Researcher: The binder covers a patch of strands and an adjoining loop on the PH domain of Dictyostelium discoideum protein DDB_G0274775.

The target sequence is: PSDREGWLTKQGGSIRTWRRRWFVLKGKKLFYFKSKGDIEATGLIELEQNSFVKEEKDKDKKKKYMFTVGTSKRVFYIFAETETDMKQWMESIKRNLD

The starting antibody Fv is: VH: QVQLVQSGAEVKKPGSSVKVSCKASGGKIKLMAVSWVRQAPGQGLEWMGWISPILDATNYAQKFQGRVIITADESSNTAYMELNSLKSEDTAVYYCAKNKGKYYFNRPDKAPLYFDIWGQGTMVTVSS VL: DIVLTQTPLSLPVSLGDQASISCRSSQSLLHSNGNTYLHWYLQKPGQSPKLLIYKVSNRASGVPDRFSGSGSGTDFTLKISRVEAEDLGVYFCSQGLTANNVTFGAGTKLELK

Modelled complex:
């Protein structure tokens, strides 16, 4: 079973557009999909021993409830619809970093 | 977009093994699920099994259980199908195919499947 | 295993004809998620199969609208409203109701009279 799943909005890698993705956290793997329940993922964030999760409170970016997940390969910019959802996602990811 | 390119034709003796490769481009093997399907000359299609790195799961058709091994290698972006203890009736074209469908992390055996992208096929001939 | 029975096994046509191919399943292909997992593939001579219709009636990308699928439960039909030369080949129905048991029909060869 997954540790947490739900909709989040993530900035793209090559083209910096914002895309709504279904996220699934299972252990140290954070998959994201175009649609809920797709068997093929759009991407994967592999959490590492030195990965980090950080809240982004920069109001100049015009996005509320934003956090980042950093890995050795990339920093992913993600926002949730509510502050509660953001904090719960961050807590779940941080728990799995241990 | 996603393309699957398979290794070349092989001629094998009975009792030996074959390992066919299926390299993905335009996508990453670790983010997809891959099936293997074969077609004996002049015959229909026969599903052999599949692998999903996302689900950390493999499944084999009962007919091939114990003789087939399906694997995936992230570093080469390649899926493999190995068929052991070859017999003349194993002479066929072997295809890899990318699965589409829905996942169930709790029940990966219940994930429905169909195939949107097929490799070009690999002819394996088993003869003395 | 779920057995799929296709009829006819050979379907001779003239270009411009309507064509209809039947696929009957030994058991229902309705999944608990509400979808029916019956699919159609076309294998042109010398080529690998290509997805034509998925989940009964959905055309795969790039498939012309002269192809349509229908059916429910155990009985399914593929129709071609006006056969073109590029449509010739073998049509397979397939079920993938679960990830551990995928089966195909024997195929229907669509060929010129």
């Amino acid at each position: 079973p997954s540790d947490r799943e739900g909709w989040l909005t993530k900035q793209g890698g090559s083209i910096r557009t914002w895309r709504r993705r279904w996220f699934v956290l299972k252990g140290k793997k954070l998959f994201y999909f175009k649609s809920k329940g797709d068997i093929e993922a759009t991407g994967l964030i592999e959490l590492e021993q030195n990965s980090f999760v950080k809240e982004e409170k920069d109001k100049d970016k015009k996005k509320k409830y934003m956090f980042t997940v950093g890995t050795s390969k990339r920093v992913f910019y993600i926002f949730a619809e509510t502050e509660t959802d953001m904090k719960q996602w961050m807590e779940s990811i941080k728990r799995n970093l241990d | 977009q996603v393309q699957l390119v398979q290794s070349g034709a092989e001629v094998k003796k009975p009792g030996s093994s074959v390992k066919v490769s299926c390299k993905a481009s335009g996508g990453k093997i670790k983010l997809m699920a891959v099936s293997w399907v074969r077609q004996a000359p002049g015959q229909g299609l026969e599903w052999m099994g599949w692998i999903s790195p996302i689900l950390d799961a493999t499944n084999y058709a009962q007919k091939f259980q114990g003789r087939v091994i399906i694997t995936a290698d992230e570093s080469s972006n390649t899926a493999y199908m190995e068929l052991n203890s070859l017999k003349s009736e194993d002479t066929a074209v072997y295809y890899c195919a990318k699965n589409k469908g829905k996942y169930y992390f709790n029940r990966p055996d219940k994930a429905p499947l169909y195939f949107d992208i097929w490799g070009q096929g690999t002819m394996v001939t088993v003869s003395s | 295993d779920i057995v799929l029975t296709q009829t006819p096994l050979s379907l001779p046509v003239s270009l411009g004809d309507q064509a209809s191919i039947s696929c009957r399943s030994s058991q229902s292909l309705l999944h608990s998620n509400g979808n029916t997992y019956l699919h159609w593939y076309l294998q042109k001579p010398g080529q690998s199969p290509k997805l034509l219709i998925y989940k009964v009636s959905n055309r795969a990308s790039g498939v012309p609208d002269r192809f349509s699928g229908s059916g429910s439960g155990t009985d399914f039909t593929l129709k071609i409203s006006r056969v073109e030369a590029e449509d010739l080949g073998v049509y397979f129905c397939s079920q993938g109701l679960t990830a551990n048991n995928v089966t195909f029909g024997a195929g229907t060869k669509l060929e010129l009279k």

Modeller: All structures, and all verdicts on binding, are computed rather than measured. HC and LC mean the binder's heavy and light chains, each numbered sequentially. The starting contacts come from HC, which meets target F31 and F33 on a strand and follows the loop from K36 to A41. Each variant is compared with its parent, the best design so far.

Researcher: Would Y to E at HC position 103, with F to Q at 105, give me a better binder?

Modeller: No, a roughly equivalent one is predicted, so the parent stays. HC E103 keeps the backbone hydrogen bond to target G37 but loses packing on F33, D38 and I39, while HC Q105 leaves target V24 and K26. Those aromatic contacts seem dispensable in this setting.

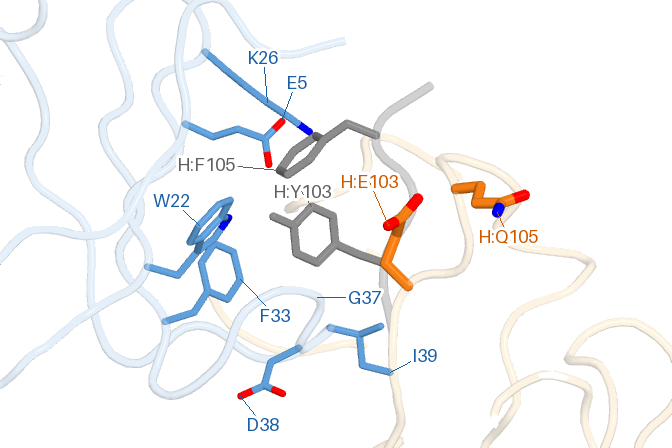
HC Y to E at 103 and F to Q at 105, old side chains gray and new orange, with target residues including K26, F33 and G37 blue. Only one of the repeated predictions is pictured each time, with dashes for its possible hydrogen bonds; the description keeps to bonds found in a majority of the models.

Researcher: Does N to L at HC position 99 hurt binding?

Modeller: No, it is predicted to help, and this becomes the parent. Asparagine grazes target I39, and leucine only brushes I39 and E40. Elsewhere, HC I54 gains a backbone hydrogen bond to target K26, and HC E74 a salt bridge to target K29, so the benefit may be indirect.

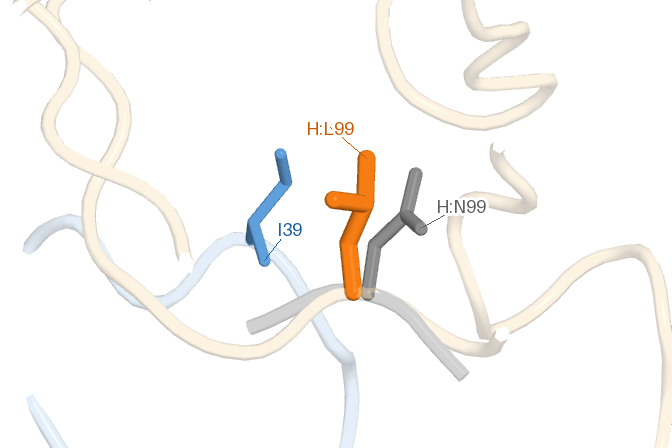
HC N to L at 99, beside target I39.

Researcher: Does L to P at HC position 31, with G to D at 101, lose affinity?

Modeller: Yes, predicted affinity falls sharply. In the parent these positions form backbone hydrogen bonds with target A41 and I39 respectively; the variant cannot be placed reliably. Proline lacks an amide hydrogen and aspartate might crowd an acidic loop, so either could be responsible.

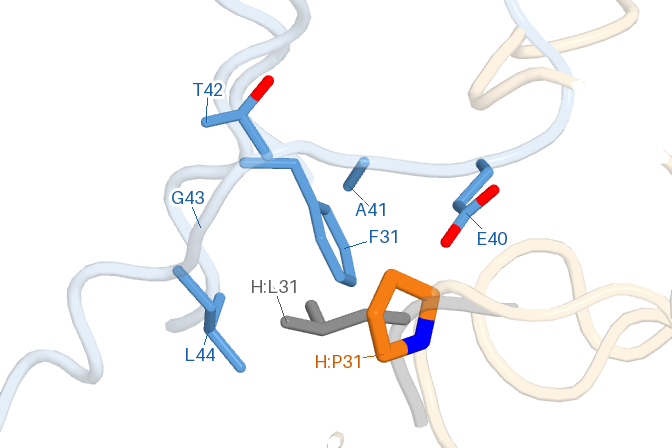
HC L to P at 31, overlaid on the parent's pose near target F31, A41 and G43.

Researcher: What happens with L to Y at HC position 99?

Modeller: Modelled binding gets weaker. Tyrosine, like leucine, only skims target I39, and the bridge from HC E74 to target K29 disappears. The local contacts offer little explanation.

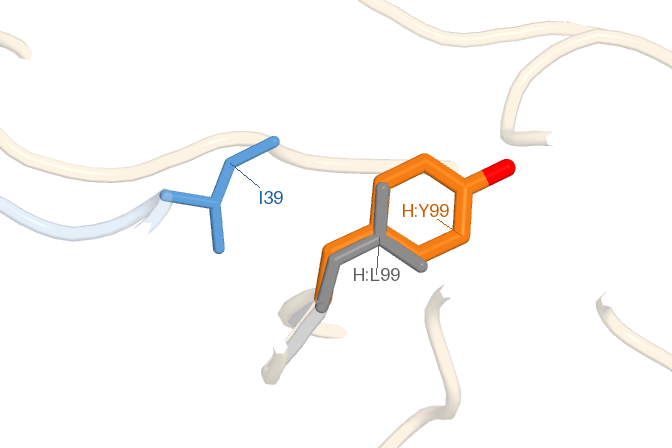
HC L to Y at 99, beside target I39.

Researcher: Is L to V at HC position 31, with Y to L at 103, a gain or a loss?

Modeller: Seemingly a loss, as modelled. HC V31 holds target A41 but gives up F31 and G43, while HC L103 preserves tyrosine's contacts with target G37 and I39. That casts suspicion on valine without isolating it.

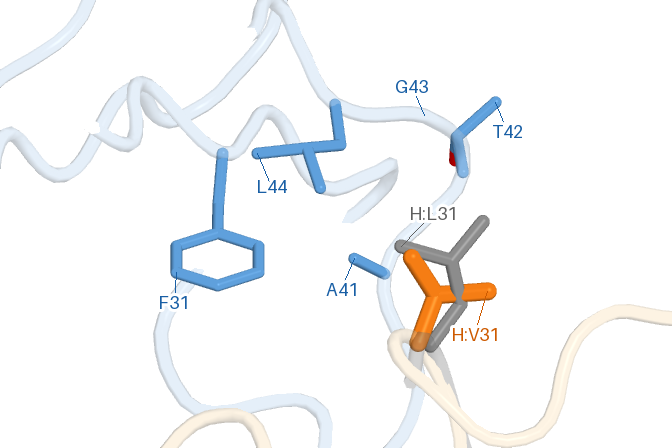
HC L to V at 31, near target F31, A41 and G43.

Researcher: Tell me plainly whether L to Y at HC position 31, with L to A at 113, helps or harms.

Modeller: It harms predicted binding greatly. HC Y31 loses leucine's close packing and the backbone bond to target A41, and HC A113 loses a faint touch on target I39. The links to target K26 and K29 also go. Tyrosine may be too bulky here, though alanine could contribute.

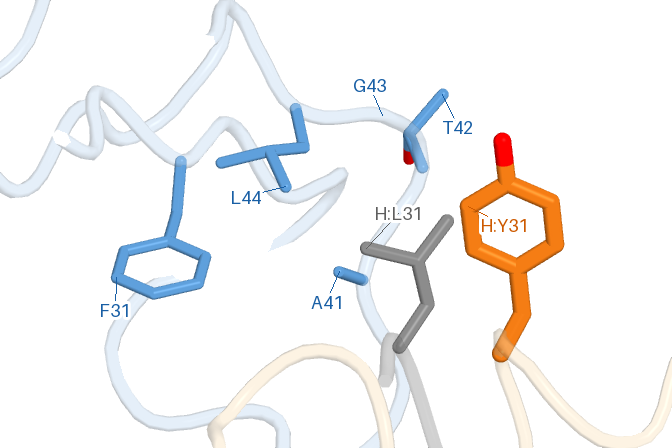
HC L to Y at 31, near target F31, A41 and G43.

Researcher: Would ordering I to V at HC position 54 get me a better binder?

Modeller: No, expect an equivalent one; the parent stays. Valine, one carbon smaller, still rests against target F31 and F33, although it loses A41 and the bond to K26. Covering the two aromatic rings may be what counts.

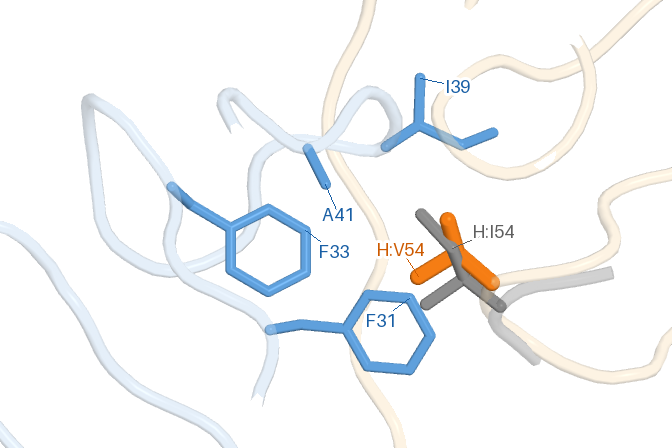
HC I to V at 54, facing target F31, F33 and A41.

Researcher: Does K to S at HC position 30, with L to F at 113, hurt?

Modeller: No, computed binding is essentially unchanged, and neither is kept. HC S30 loses lysine's packing on target L44 and salt bridge to E46, and HC F113 makes no lasting contact. A new bridge from HC K100 to target E40 may compensate.

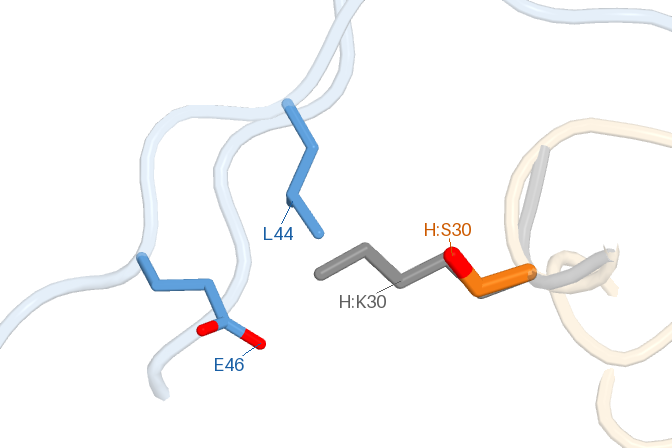
HC K to S at 30, near target L44 and E46.

Researcher: Does G to R at HC position 101, with Y to L at 103, cost affinity?

Modeller: Yes, a large loss is predicted. The parent's backbone bonds to target I39 and G37 here, but the variant has no dependable binding geometry. Both variants replacing HC G101 behave this way, suggesting little room for a side chain, although each carries a second substitution.

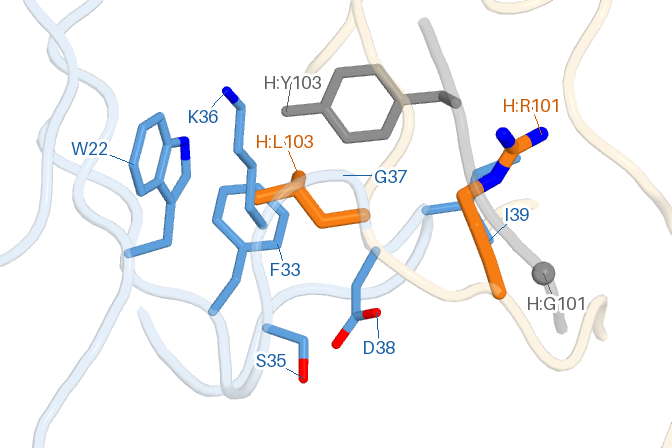
HC G to R at 101 and Y to L at 103, overlaid on the parent's pose near target G37, D38 and I39.

Researcher: What happens if we go with I to L at HC position 54?

Modeller: Predicted binding weakens. Leucine still meets target F31, F33 and A41 but lacks the bond to K26. Valine loses that bond without penalty, so side-chain shape is the likelier cause.

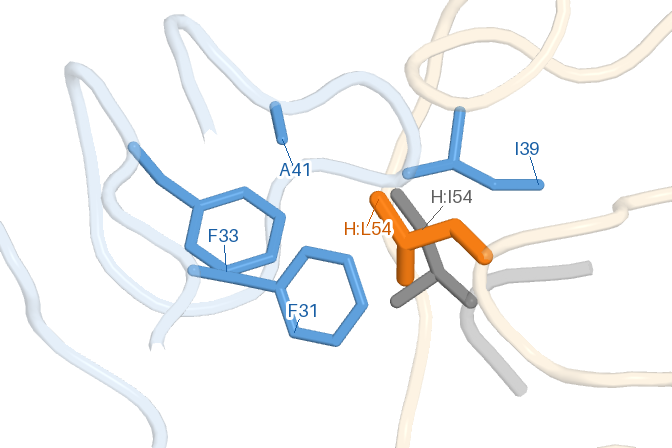
HC I to L at 54, facing target F31, F33 and A41.

Researcher: In your view, is L to K at HC position 31 a gain or a loss?

Modeller: Seemingly a wash in the predictions, so leucine stays. Lysine trades target F31, A41 and G43 for packing on T42 and a hydrogen bond to its backbone. HC I54 shifts from target F33 toward G43 and L44, so rearrangement may offset the losses.

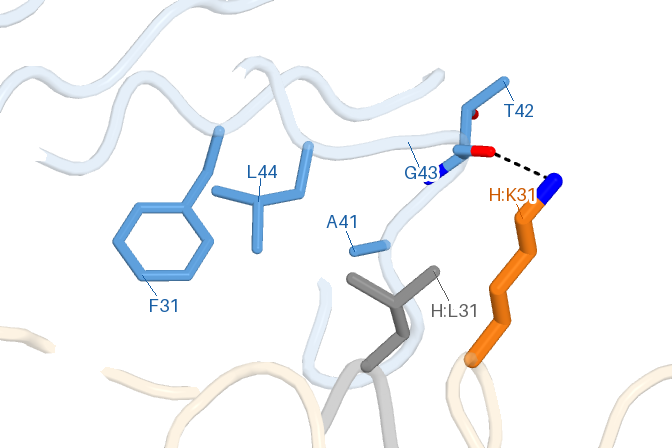
HC L to K at 31, near target A41, T42 and G43.

Researcher: Does K to R at HC position 102, with F to W at 105, help or harm?

Modeller: Neither, really, by prediction, and the parent stands. Arginine preserves the positive charge, the salt bridge to target D38 and the contacts with K36 and G37. HC F105 only grazes target E5 in this parent; tryptophan settles against target V24 without evident benefit.

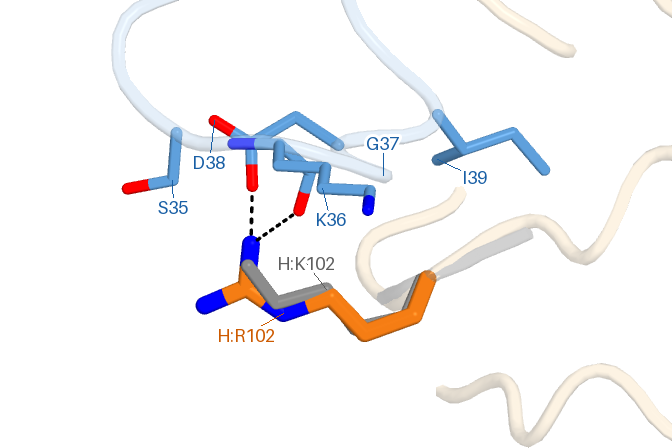
HC K to R at 102, beside target K36, G37 and D38.

Researcher: Would L to V at HC position 31, with I to V at 54, make a better binder?

Modeller: No, a worse one is predicted. HC V31 retains leucine's contacts and adds target L44, while HC V54 loses target A41. Since HC V54 alone is neutral, HC V31 or the pairing seems responsible, though the contacts do not show why.

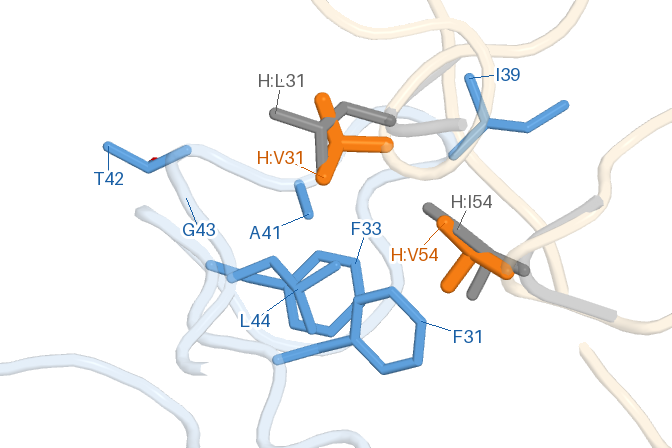
HC L to V at 31 and I to V at 54, near target F31, F33, A41 and L44.

Researcher: Does I to V at HC position 54, with Y to G at 103, hurt binding?

Modeller: No, predicted binding improves, and both enter the parent. HC V54 keeps target F31 and F33. HC G103 leaves target I39 but retains the backbone bond to G37, and HC F105 now lies against target K26 and F33. Valine alone is neutral, so glycine probably matters, perhaps by letting the loop reposition that phenylalanine.

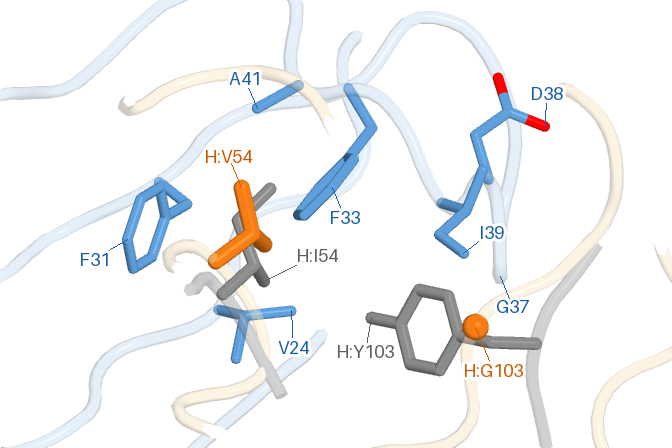
HC I to V at 54 and Y to G at 103, near target F31, F33 and G37.

Researcher: Does V to I at HC position 54, with G to F at 103, lose affinity?

Modeller: Yes, computed affinity drops. HC I54 regains target A41 and HC F103 reaches target I39, but HC A33 loses target I39 and HC F105 loses target K26. This nearly reverses the previous step, and a ring at HC 103 may disturb its neighbours' packing.

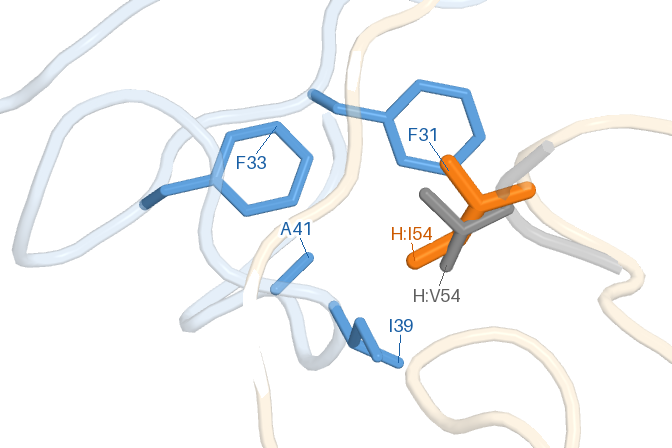
HC V to I at 54, facing target F31, F33 and A41.

Researcher: What does V to F at HC position 54 do?

Modeller: Modelled binding gets much weaker. Phenylalanine contacts target F31 and F33 as valine does, and HC K100 even gains a salt bridge to target E40. The contacts leave the loss unexplained; excess bulk is plausible.

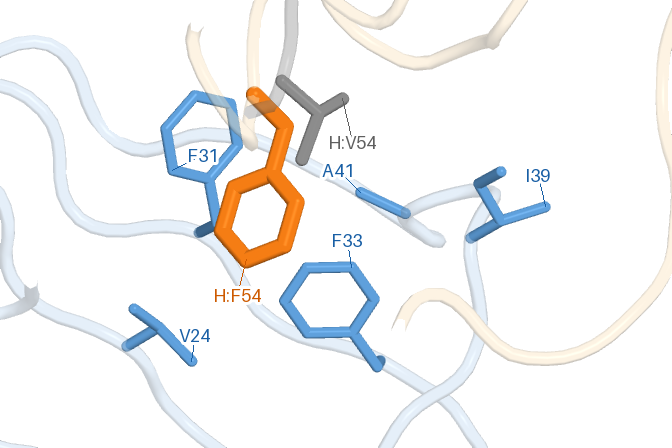
HC V to F at 54, near target V24, F31 and F33.

Researcher: Is V to P at HC position 54, with F to Y at 105, a gain or a loss?

Modeller: Seemingly a heavy loss in predicted binding. Proline keeps the aromatic contacts, but HC Y105 abandons target V24, K26 and F33 and merely brushes K36. HC K102 also loses its hold on target K36, G37 and D38. Either substitution might displace that binder loop.

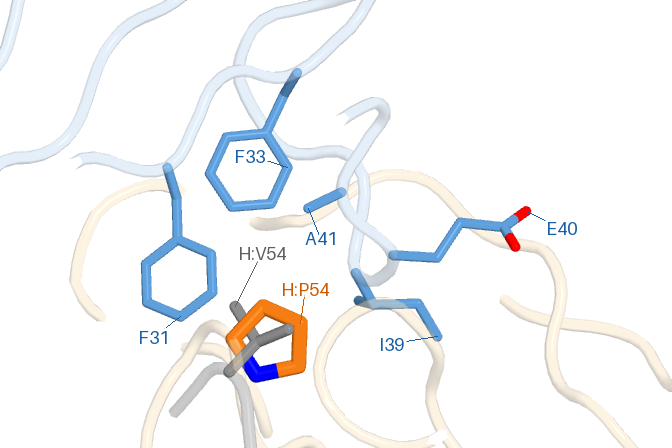
HC V to P at 54, facing target F31, F33 and A41.

Researcher: Plainly, does F to I at HC position 105 help or harm?

Modeller: It harms predicted binding. Isoleucine retains target V24 but loses K26 and F33, suggesting that the flat ring spans a surface the smaller, branched chain cannot.

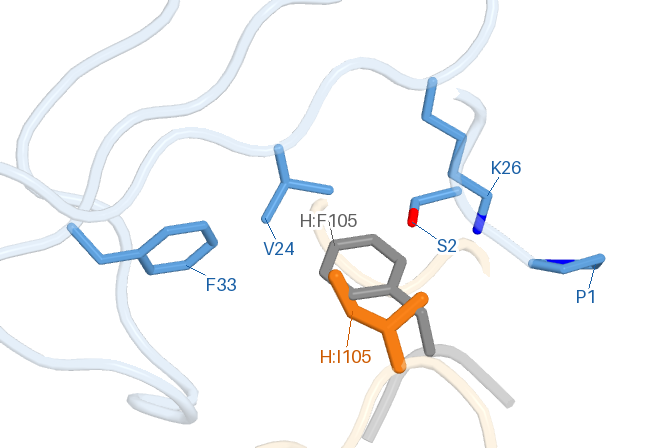
HC F to I at 105, near target V24, K26 and F33.

Researcher: Which design comes out best overall?

Modeller: The one carrying HC I to V at position 54, N to L at 99 and Y to G at 103. It is predicted to bind far better than the start, with moderate confidence in the modelled interface.

Its sequence is: VH: QVQLVQSGAEVKKPGSSVKVSCKASGGKIKLMAVSWVRQAPGQGLEWMGWISPVLDATNYAQKFQGRVIITADESSNTAYMELNSLKSEDTAVYYCAKLKGKGYFNRPDKAPLYFDIWGQGTMVTVSS VL: DIVLTQTPLSLPVSLGDQASISCRSSQSLLHSNGNTYLHWYLQKPGQSPKLLIYKVSNRASGVPDRFSGSGSGTDFTLKISRVEAEDLGVYFCSQGLTANNVTFGAGTKLELK

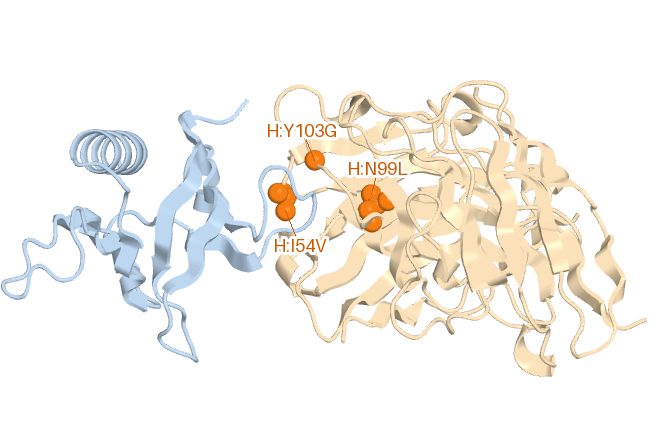
The final complex, target pale blue and binder pale orange, with side chains that differ from the start as orange spheres.

Researcher: So what does this target want from a binder?

Modeller: The predictions favor compact hydrophobic packing on its strands and backbone hydrogen bonds along its loop. On the strands, that means valine at HC 54 against target F31 and F33, and phenylalanine at HC 105 across target V24, K26 and F33, a ring that seems to matter once HC 103 is glycine.

Along the loop, HC L31, G101 and G103 pair with the backbone of target A41, I39 and G37 respectively. Leucine is preferred at HC 99, beside target I39. Positive side chains meet the acids: HC K98 for target E40, and lysine or arginine at HC 102 for target D38. The bridge from HC K30 to target E46 appears replaceable, and HC 31 tolerates lysine.

The predictions disfavor leucine or phenylalanine at HC 54, tyrosine at HC 99 and isoleucine at HC 105. On the weaker evidence of paired substitutions, they also discourage replacing HC G101, putting proline, valine or tyrosine at HC 31, and combining HC P54 with Y105.